# Shaping a minibinder for a Planktothrix DUF3102 protein

The target, a DUF3102 domain-containing protein from Planktothrix sp.: AMLDNVAVAELTTASRKATSLANPFAVEGLDKDTFYGSLPPKKAGQLKDLELDTVQSVANDIKLKIKIGRNLIQAKKLLKHGEFVNWLKICFAWSEDTANNQMQLARAFENNPNIAKFKPT

The starting binder, 64 residues in three helices: SIAEYIYKQFMKMLKSGYPALALESAFQYLAQLFLEGKMSSKEASKLLDKYFEIHEKYVEELKQ

Predicted starting complex, target first:
């Protein structure tokens, strides 16, 4: 869960220093083709479609996280500090810390034109 | 450079069959570099756009 994302980032950094020997996410010994091949063809096909859709959903989730942060930054500009905190609790039941984390992610990528045009259906 | 390192790690994960991990890892690492003051938002945005494009092409090739 939460360790997966942080662990990957730290392992990527540590891999640069430690020559990648201890990277658990580089377990390329896990053979995807063998796994799917062990299943009935129809089930394997369904799982491959779900895998593809999940991969696409991860990309969309990143875009939405950035969009949420951008919305919060704009809302904060419209409100005074105490008003912003109240708005977060009234509308979303979110803490200021949660909102700050989301806004920080948006600030990192504020010049990304593809994210700025993303409209979820 | 840092950009070259991230690209190599992203492509390694992608080619190993982990496109979701590749994209999420690049996203989190770029955000971390920005927060640490080691990368501007202009460069982080440019690189993330590039990784989205590569990821999209990879996913599209899998559909074929």
């Amino acid at each position: 869960a939460m360790l997966d994302n942080v662990a990957v980032a730290e392992l990527t950094t540590a891999s640069r220093k430690a020559t990648s020997l201890a990277n658990p996410f580089a377990v390329e010994g896990l053979d995807k083709d063998t796994f799917y091949g062990s299943l009935p063809p129809k089930k394997a096909g369904q799982l491959k479609d779900l895998e593809l859709d999940t991969v696409q959903s991860v990309a969309n989730d990143i875009k939405l996280k950035i969009k949420i942060g951008r919305n919060l930054i704009q809302a904060k500009k419209l409100l005074k500090h105490g008003e912003f905190v109240n708005w977060l609790k009234i509308c979303f039941a979110w803490s200021e810390d949660t909102a700050n984390n989301q806004m920080q992610l948006a600030r990192a990528f504020e010049n990304n034109p593809n994210i700025a045009k993303f409209k979820p259906t | 450079s840092i950009a070259e390192y991230i690209y190599k790690q992203f492509m390694k994960m992608l080619k190993s069959g982990y496109p979701a991990l590749a994209l999420e890892s690049a996203f989190q690492y770029l955000a971390q570099l920005f927060l640490e003051g080691k990368m501007s938002s202009k460069e982080a945005s440019k690189l993330l756009d590039k990784y989205f494009e590569i990821h999209e092409k990879y996913v599209e090739e899998l559909k074929q």

The binder's second and third helices face a largely nonpolar patch formed by target Val55, Ala59, Ile62, Ile66, Leu105 and Phe109, bordered by a loop containing Asn111, Asn112 and Asn114. All structures and binding effects here are computed, and none is measured.

Each variant is built on the best design so far, the incumbent, and compared with it. Replacements always belong to the binder.

## The central patch and its flanks

What happens with glycine in place of Leu21 and lysine in place of Phe27?

Prediction: The variant is inferior by the score. In helix 2, the Phe27 ring lies against target Ile62, Ile66, Leu105 and Phe109. Lysine loses Ile66, and the binder shifts. A charge probably suits this greasy patch poorly, though glycine may also loosen the helix.

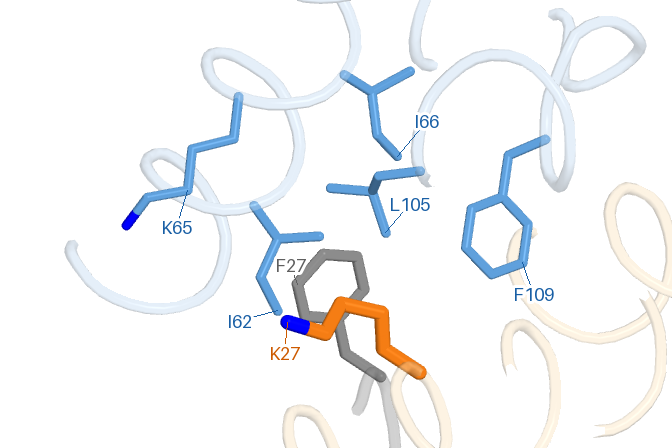
Lysine in place of binder Phe27 near target Ile62, Ile66, Leu105 and Phe109, with the old side chain gray, the new one orange and target residues blue. In every panel, a dashed line is a polar contact in that particular model; some don't hold up in repeat predictions, and the text doesn't count them.

How about isoleucine in place of Tyr5, leucine in place of Phe27 and glutamate in place of Asp49?

Prediction: Together they are predicted to be harmful. Leucine is nonpolar but also misses target Ile66, suggesting that size matters here. Position 5, in helix 1, loses its hydrogen bonds to the backbone of target Thr12 and Arg16, and position 49 loses those to target Asn112 and Asn114. Any of these losses could contribute.

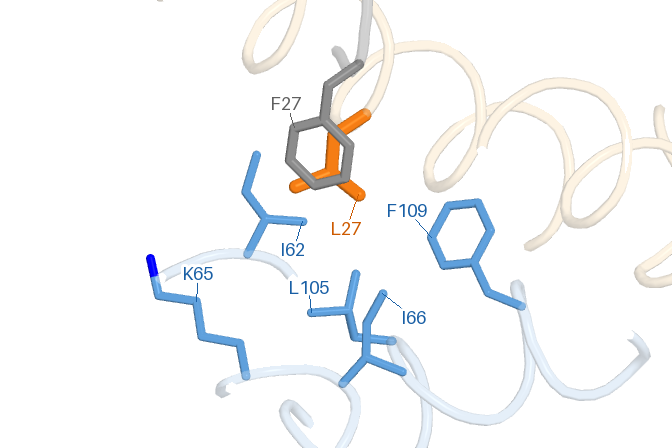
Leucine in place of binder Phe27, with target Ile62, Ile66, Leu105 and Phe109.

What follows from methionine in place of Gln9, alanine in place of Lys12 and leucine in place of Ala44?

Prediction: The score rates this variant inferior. Positions 9 and 12 have no lasting target contact before or after. Leu44, in helix 3, meets target Phe109 as alanine does, but the binder moves and its Phe27 leaves target Ile66 and Phe109. The added bulk may crowd out the ring.

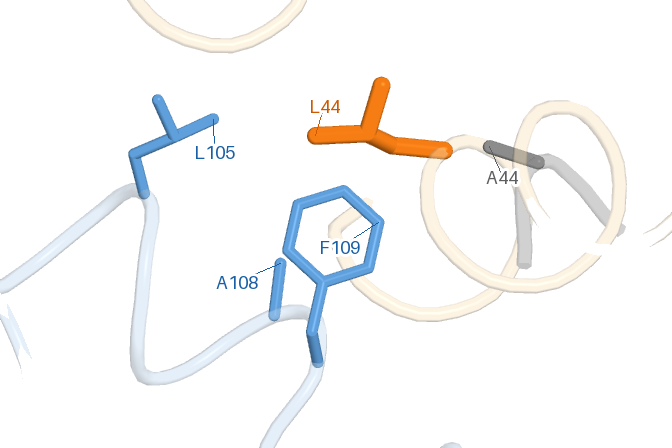
Leucine in place of binder Ala44, beside target Leu105, Ala108 and Phe109.

What is the effect of tryptophan in place of Phe34 and asparagine in place of Phe52?

Prediction: This pair is predicted to be very harmful. In the incumbent, Phe34 rests against target Arg107 and Ala108, while Phe52 covers target Ala59, Ile62, Lys63 and Ile115. The variant cannot be placed reliably, so its contacts are unknown. Tryptophan could be too large, or asparagine too small and polar.

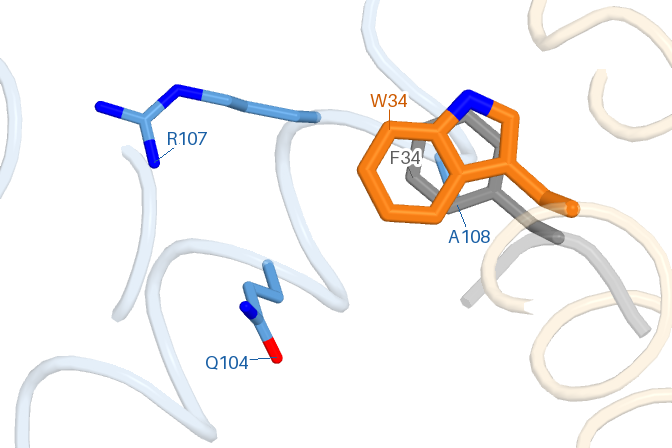
Tryptophan in place of binder Phe34, near target Gln104, Arg107 and Ala108.

## Helix 3 and the asparagine loop

How does the binder fare with glutamate in place of Lys12 and leucine in place of Asp49?

Prediction: The replacements are predicted to be harmless, with no clear gain, so the incumbent stays. Position 12 remains off the interface. Leucine cannot make aspartate's hydrogen bonds to target Asn112 and Asn114, but the binder resettles and its Glu24 forms a salt bridge with target Lys65. The lost bonds are either dispensable or compensated.

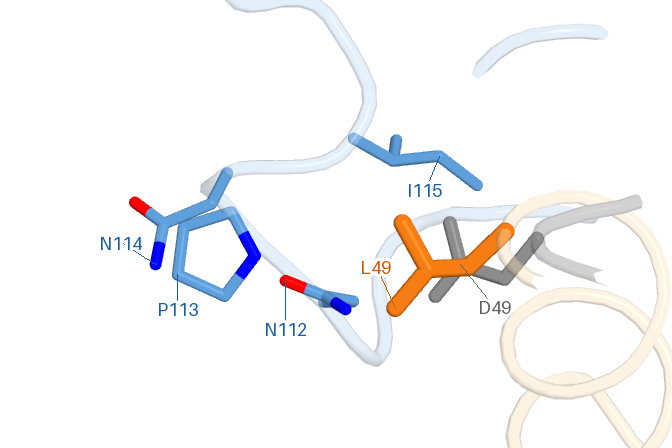
Leucine in place of binder Asp49, along target Asn112, Pro113, Asn114 and Ile115.

What about methionine in place of Pro19 with leucine in place of Ala44?

Prediction: By the score, the variant is far inferior. Pro19, at the start of helix 2, touches target Val55, a contact methionine gives up. Binder Phe27 again separates from target Ile66 and Phe109. Since both Leu44 variants show this, crowding is a plausible cause, with Met19 perhaps adding to the damage.

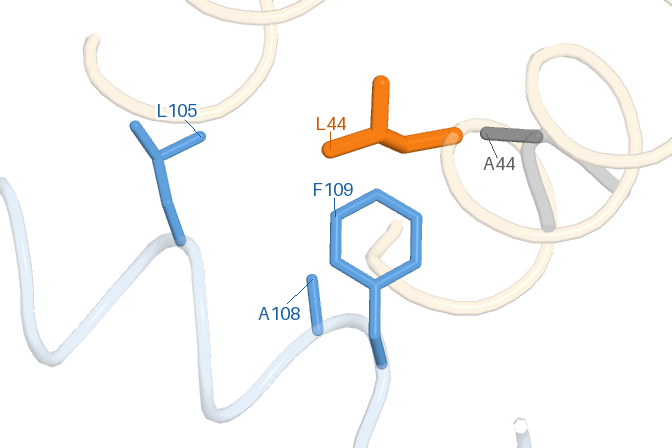
Leucine in place of binder Ala44, with target Leu105, Ala108 and Phe109.

What comes of histidine in place of Met13, phenylalanine in place of Gln32 and leucine in place of Ser45?

Prediction: The combination is predicted to be strongly harmful. Ser45 hydrogen-bonds to the backbone of target Phe109 and Asn111. Leucine stays against those residues but has no hydroxyl to offer them, which may explain the result. The binder shifts, and its Phe52 loses target Ile115. Positions 13 and 32 make little or no contact in either form.

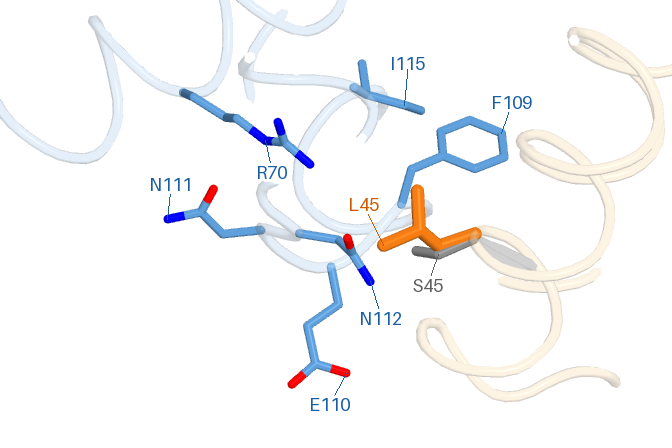
Leucine in place of binder Ser45 near target Phe109, Asn111 and Asn112, with the old binder overlaid on the new pose.

## Along the target's Val55 helix and across to Phe109

How do valine in place of Pro19 and methionine in place of Leu23 compare?

Prediction: They are inferior by the score. Valine keeps the contact with target Val55. In helix 2, Leu23 spans target Ala59 and Ile62, whereas methionine retains only Ile62 as the binder moves. Branched leucine may fit better, or proline may help define the start of the helix.

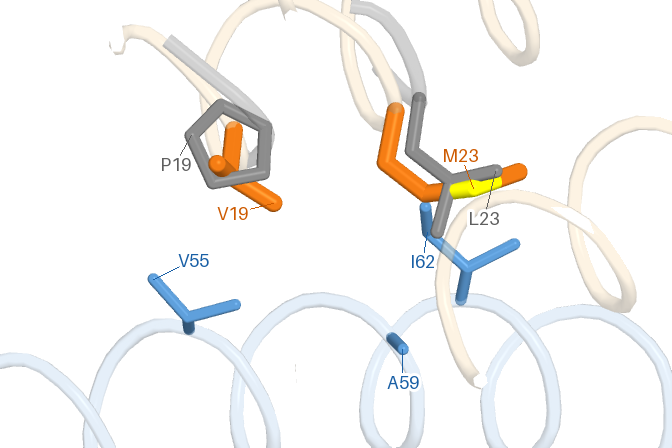
Methionine in place of binder Leu23 and valine in place of Pro19, with target Val55, Ala59 and Ile62.

What results from methionine in place of Tyr5 and lysine in place of His55?

Prediction: A harmful effect is predicted. Lys55, in helix 3, still touches target Val55 and adds a hydrogen bond to target Gln56. However, Met5 lacks tyrosine's bonds to the target backbone, and binder Leu23 slips off target Ile62. The new bond apparently does not offset these losses.

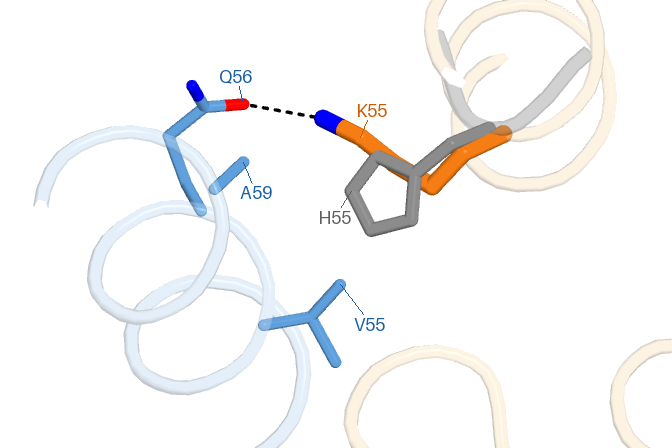
Lysine in place of binder His55, near target Val55, Gln56 and Ala59.

What happens with leucine in place of Phe34 and alanine in place of Ser45?

Prediction: The score finds this variant greatly inferior. Alanine cannot make serine's bonds to the backbone of target Phe109 and Asn111. Leu34 leaves target Arg107 for Leu105 and Phe109, while binder Phe27 loses target Ile66 and Leu105. Both variants lacking the Ser45 hydroxyl do badly, which suggests an anchoring role, though neither isolates it.

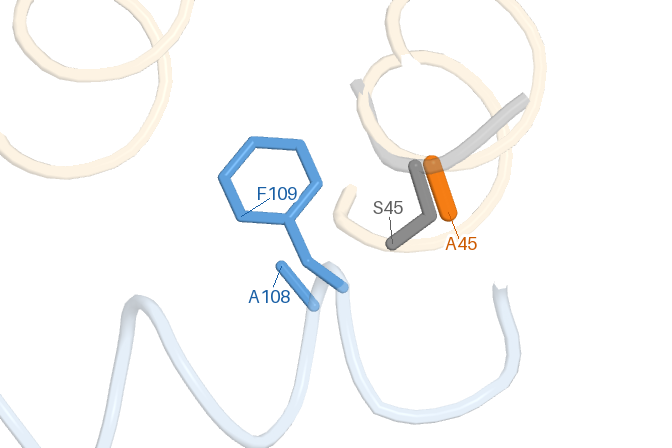
Alanine in place of binder Ser45 near target Ala108 and Phe109, with the old binder overlaid on the new pose.

What of phenylalanine in place of Tyr5, lysine in place of Ala20 and proline in place of Lys63?

Prediction: These are predicted to be severely harmful, and no trustworthy binding arrangement emerges. Ala20 sits against target Val55 and Val58, where a long, charged side chain may not fit. Phenylalanine also removes the Tyr5 hydroxyl, and proline could disturb the end of helix 3, where Lys63 only grazes target Leu52.

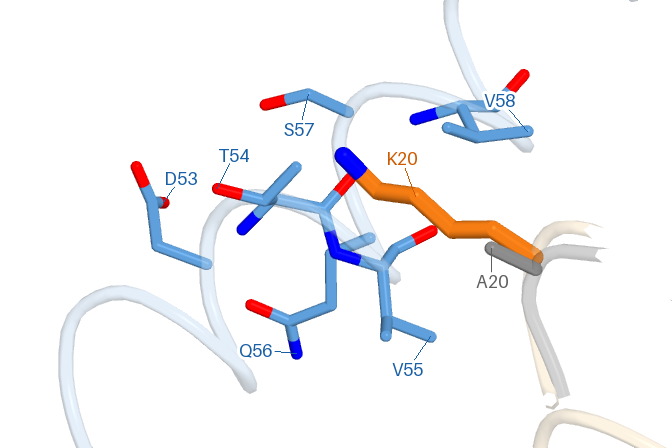
Lysine in place of binder Ala20 near target Val55 and Val58, with the variant overlaid on the earlier design's pose.

How does the design respond to isoleucine in place of Val59 and alanine in place of Leu62?

Prediction: The variant is superior by the score and becomes the incumbent. Near the end of helix 3, Val59 only brushes the target, but the slightly larger isoleucine settles against target Val55 and Gln56. Ala62 keeps the contact with target Leu52, and binder His55 gains a hydrogen bond to the backbone of target Val55. Redistributing bulk probably lets this end sit more snugly.

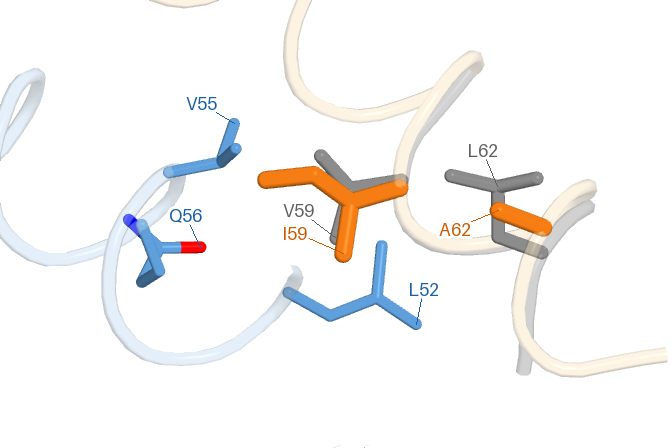
Isoleucine in place of binder Val59 and alanine in place of Leu62, with target Leu52, Val55 and Gln56.

## The aromatic positions around target Ile62

What is the outcome with isoleucine in place of Tyr18 and tyrosine in place of Phe52?

Prediction: The pair is predicted to be highly harmful. Tyr52 gains a hydrogen bond to the backbone of target Ala59 but loses target Ile115, and the binder shifts, pulling its Ile59 off target Gln56. Accommodating the hydroxyl may displace the ring. Ile18, in a loop, newly touches target Asn23 and could also contribute.

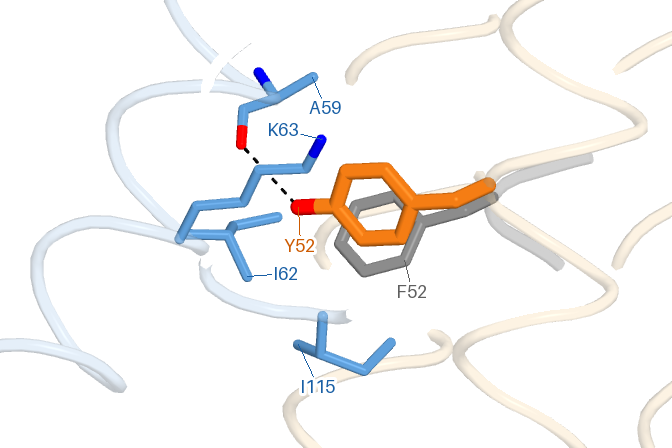
Tyrosine in place of binder Phe52, among target Ala59, Ile62, Lys63 and Ile115.

And with glutamine in place of Phe27 and alanine in place of Ser41?

Prediction: This variant is inferior by the score. Glutamine keeps target Ile62 and Phe109 but loses Ile66 and Leu105. Like lysine and leucine, it seems unable to cover the patch as the ring does. Ala41, early in helix 3, also gives up serine's hydrogen bond to target Asn111.

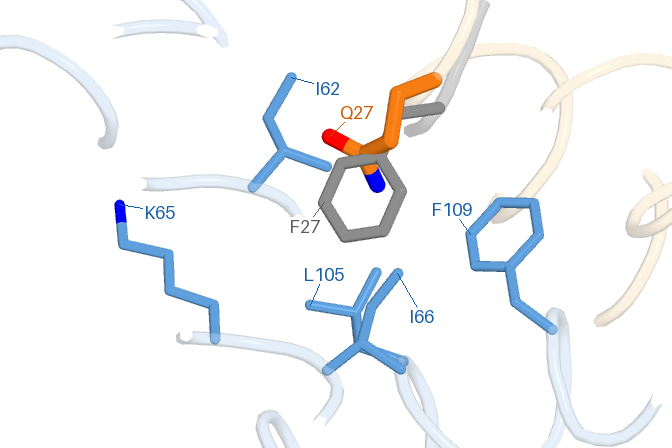
Glutamine in place of binder Phe27, with target Ile62, Ile66, Leu105 and Phe109.

What do threonine in place of Asp49 and valine in place of Phe52 bring?

Prediction: They are predicted to be harmful. Threonine trades a hydrogen bond with target Asn114 for one with Asn112. Valine hardly reaches target Lys63 and leaves Ala59, Ile62 and Ile115 altogether. That lost nonpolar cover is the likelier cause.

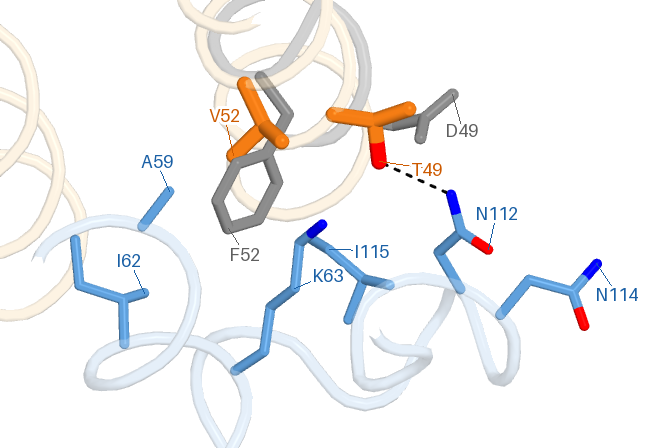
Valine in place of binder Phe52 and threonine in place of Asp49, with target Ala59, Ile62, Lys63, Asn112, Asn114 and Ile115.

## The rim of the interface

What happens with isoleucine in place of Met13, glutamine in place of Glu24 and phenylalanine in place of His55?

Prediction: By the score, the result is inferior. Ile13 picks up target Phe25 and Val27, and Gln24 meets target Val58. Phe55 adds target Ala59 but loses histidine's bond to the target backbone, while binder Ile59 and Ala62 lose target Gln56 and Leu52, respectively. The larger ring may prop the end of helix 3 away.

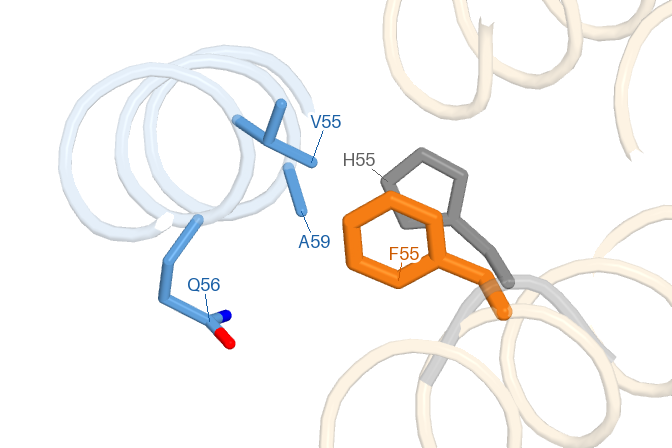
Phenylalanine in place of binder His55, beside target Val55, Gln56 and Ala59.

How about lysine in place of Leu35 and isoleucine in place of His55?

Prediction: The pair is predicted to be helpful, and the variant takes over as incumbent. Lys35, in helix 2, touches target Gln104 more lightly than leucine does. Ile55 only skims target Val55 and drops histidine's hydrogen bond, so that bond appears dispensable. The contacts do not explain the gain.

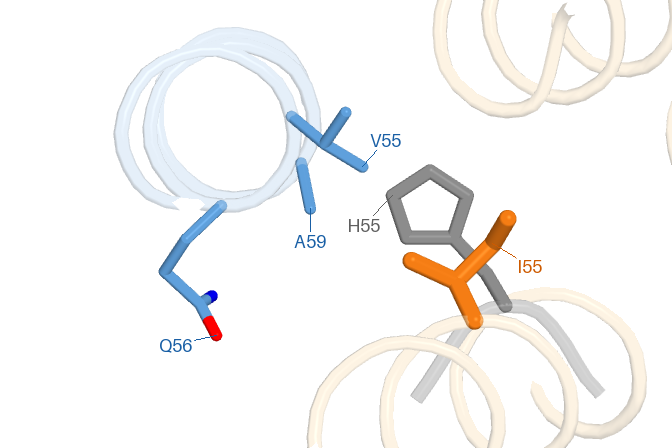
Isoleucine in place of binder His55, near target Val55, Gln56 and Ala59.

What follows from aspartate in place of Tyr7, alanine in place of Leu21 and serine in place of Asp49?

Prediction: The variant is superior by the score and is carried forward. Positions 7 and 21 stay clear of the target. Ser49 hydrogen-bonds to target Asn112 instead of Asn114, and binder Ser41 gains bonds to the backbone of target Arg107, Ala108 and Glu110. Helix 3 may now sit better against the loop, but no single replacement can be credited.

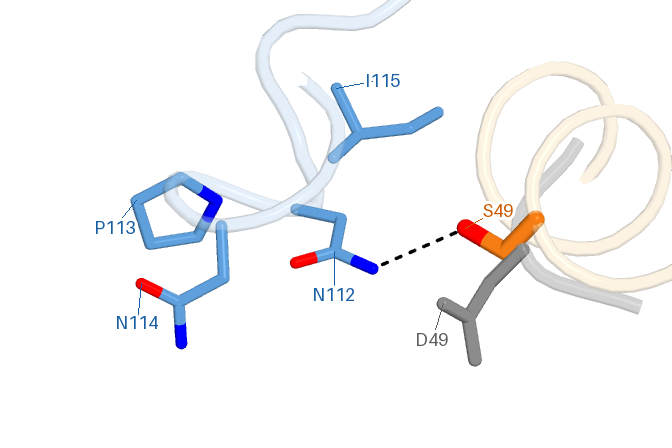
Serine in place of binder Asp49, along target Asn112, Pro113, Asn114 and Ile115.

## What this target wants from a binder

That last variant is the best overall, far superior to the start by the score, with a confidently predicted interface. It carries Asp7, Ala21, Lys35, Ser49, Ile55, Ile59 and Ala62.

Its sequence: SIAEYIDKQFMKMLKSGYPAAALESAFQYLAQLFKEGKMSSKEASKLLSKYFEIIEKYIEEAKQ

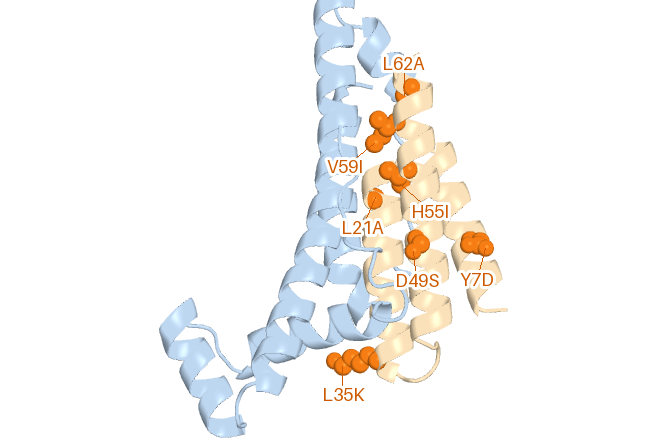
The final complex, with the target pale blue, the binder pale orange and side chains that differ from the start shown as orange spheres.

Every variant combines replacements, so advice on single positions is inference. The predictions favor a nonpolar core with phenylalanine at binder positions 27 and 52, covering target Ile62, Ile66, Leu105, Phe109 and Ile115. Binder Leu23 and Phe34 flank that core. Small side chains seem preferred at positions 20 and 44, as does proline at 19.

At the target's asparagine loop, the predictions favor serines at binder positions 41 and 45, bonding to the backbone, while 49 is more tolerant. Near target Leu52, Val55 and Gln56, they favor isoleucine at binder positions 55 and 59 with alanine at 62. Variants replacing binder Tyr5 all score lower, although it has no steady target contact in the final model.

They disfavor shrinking either core ring or making it polar, adding bulk at position 44, and removing the Ser45 hydroxyl. An extra hydrogen bond does not appear worth a loss of nonpolar contact in the core.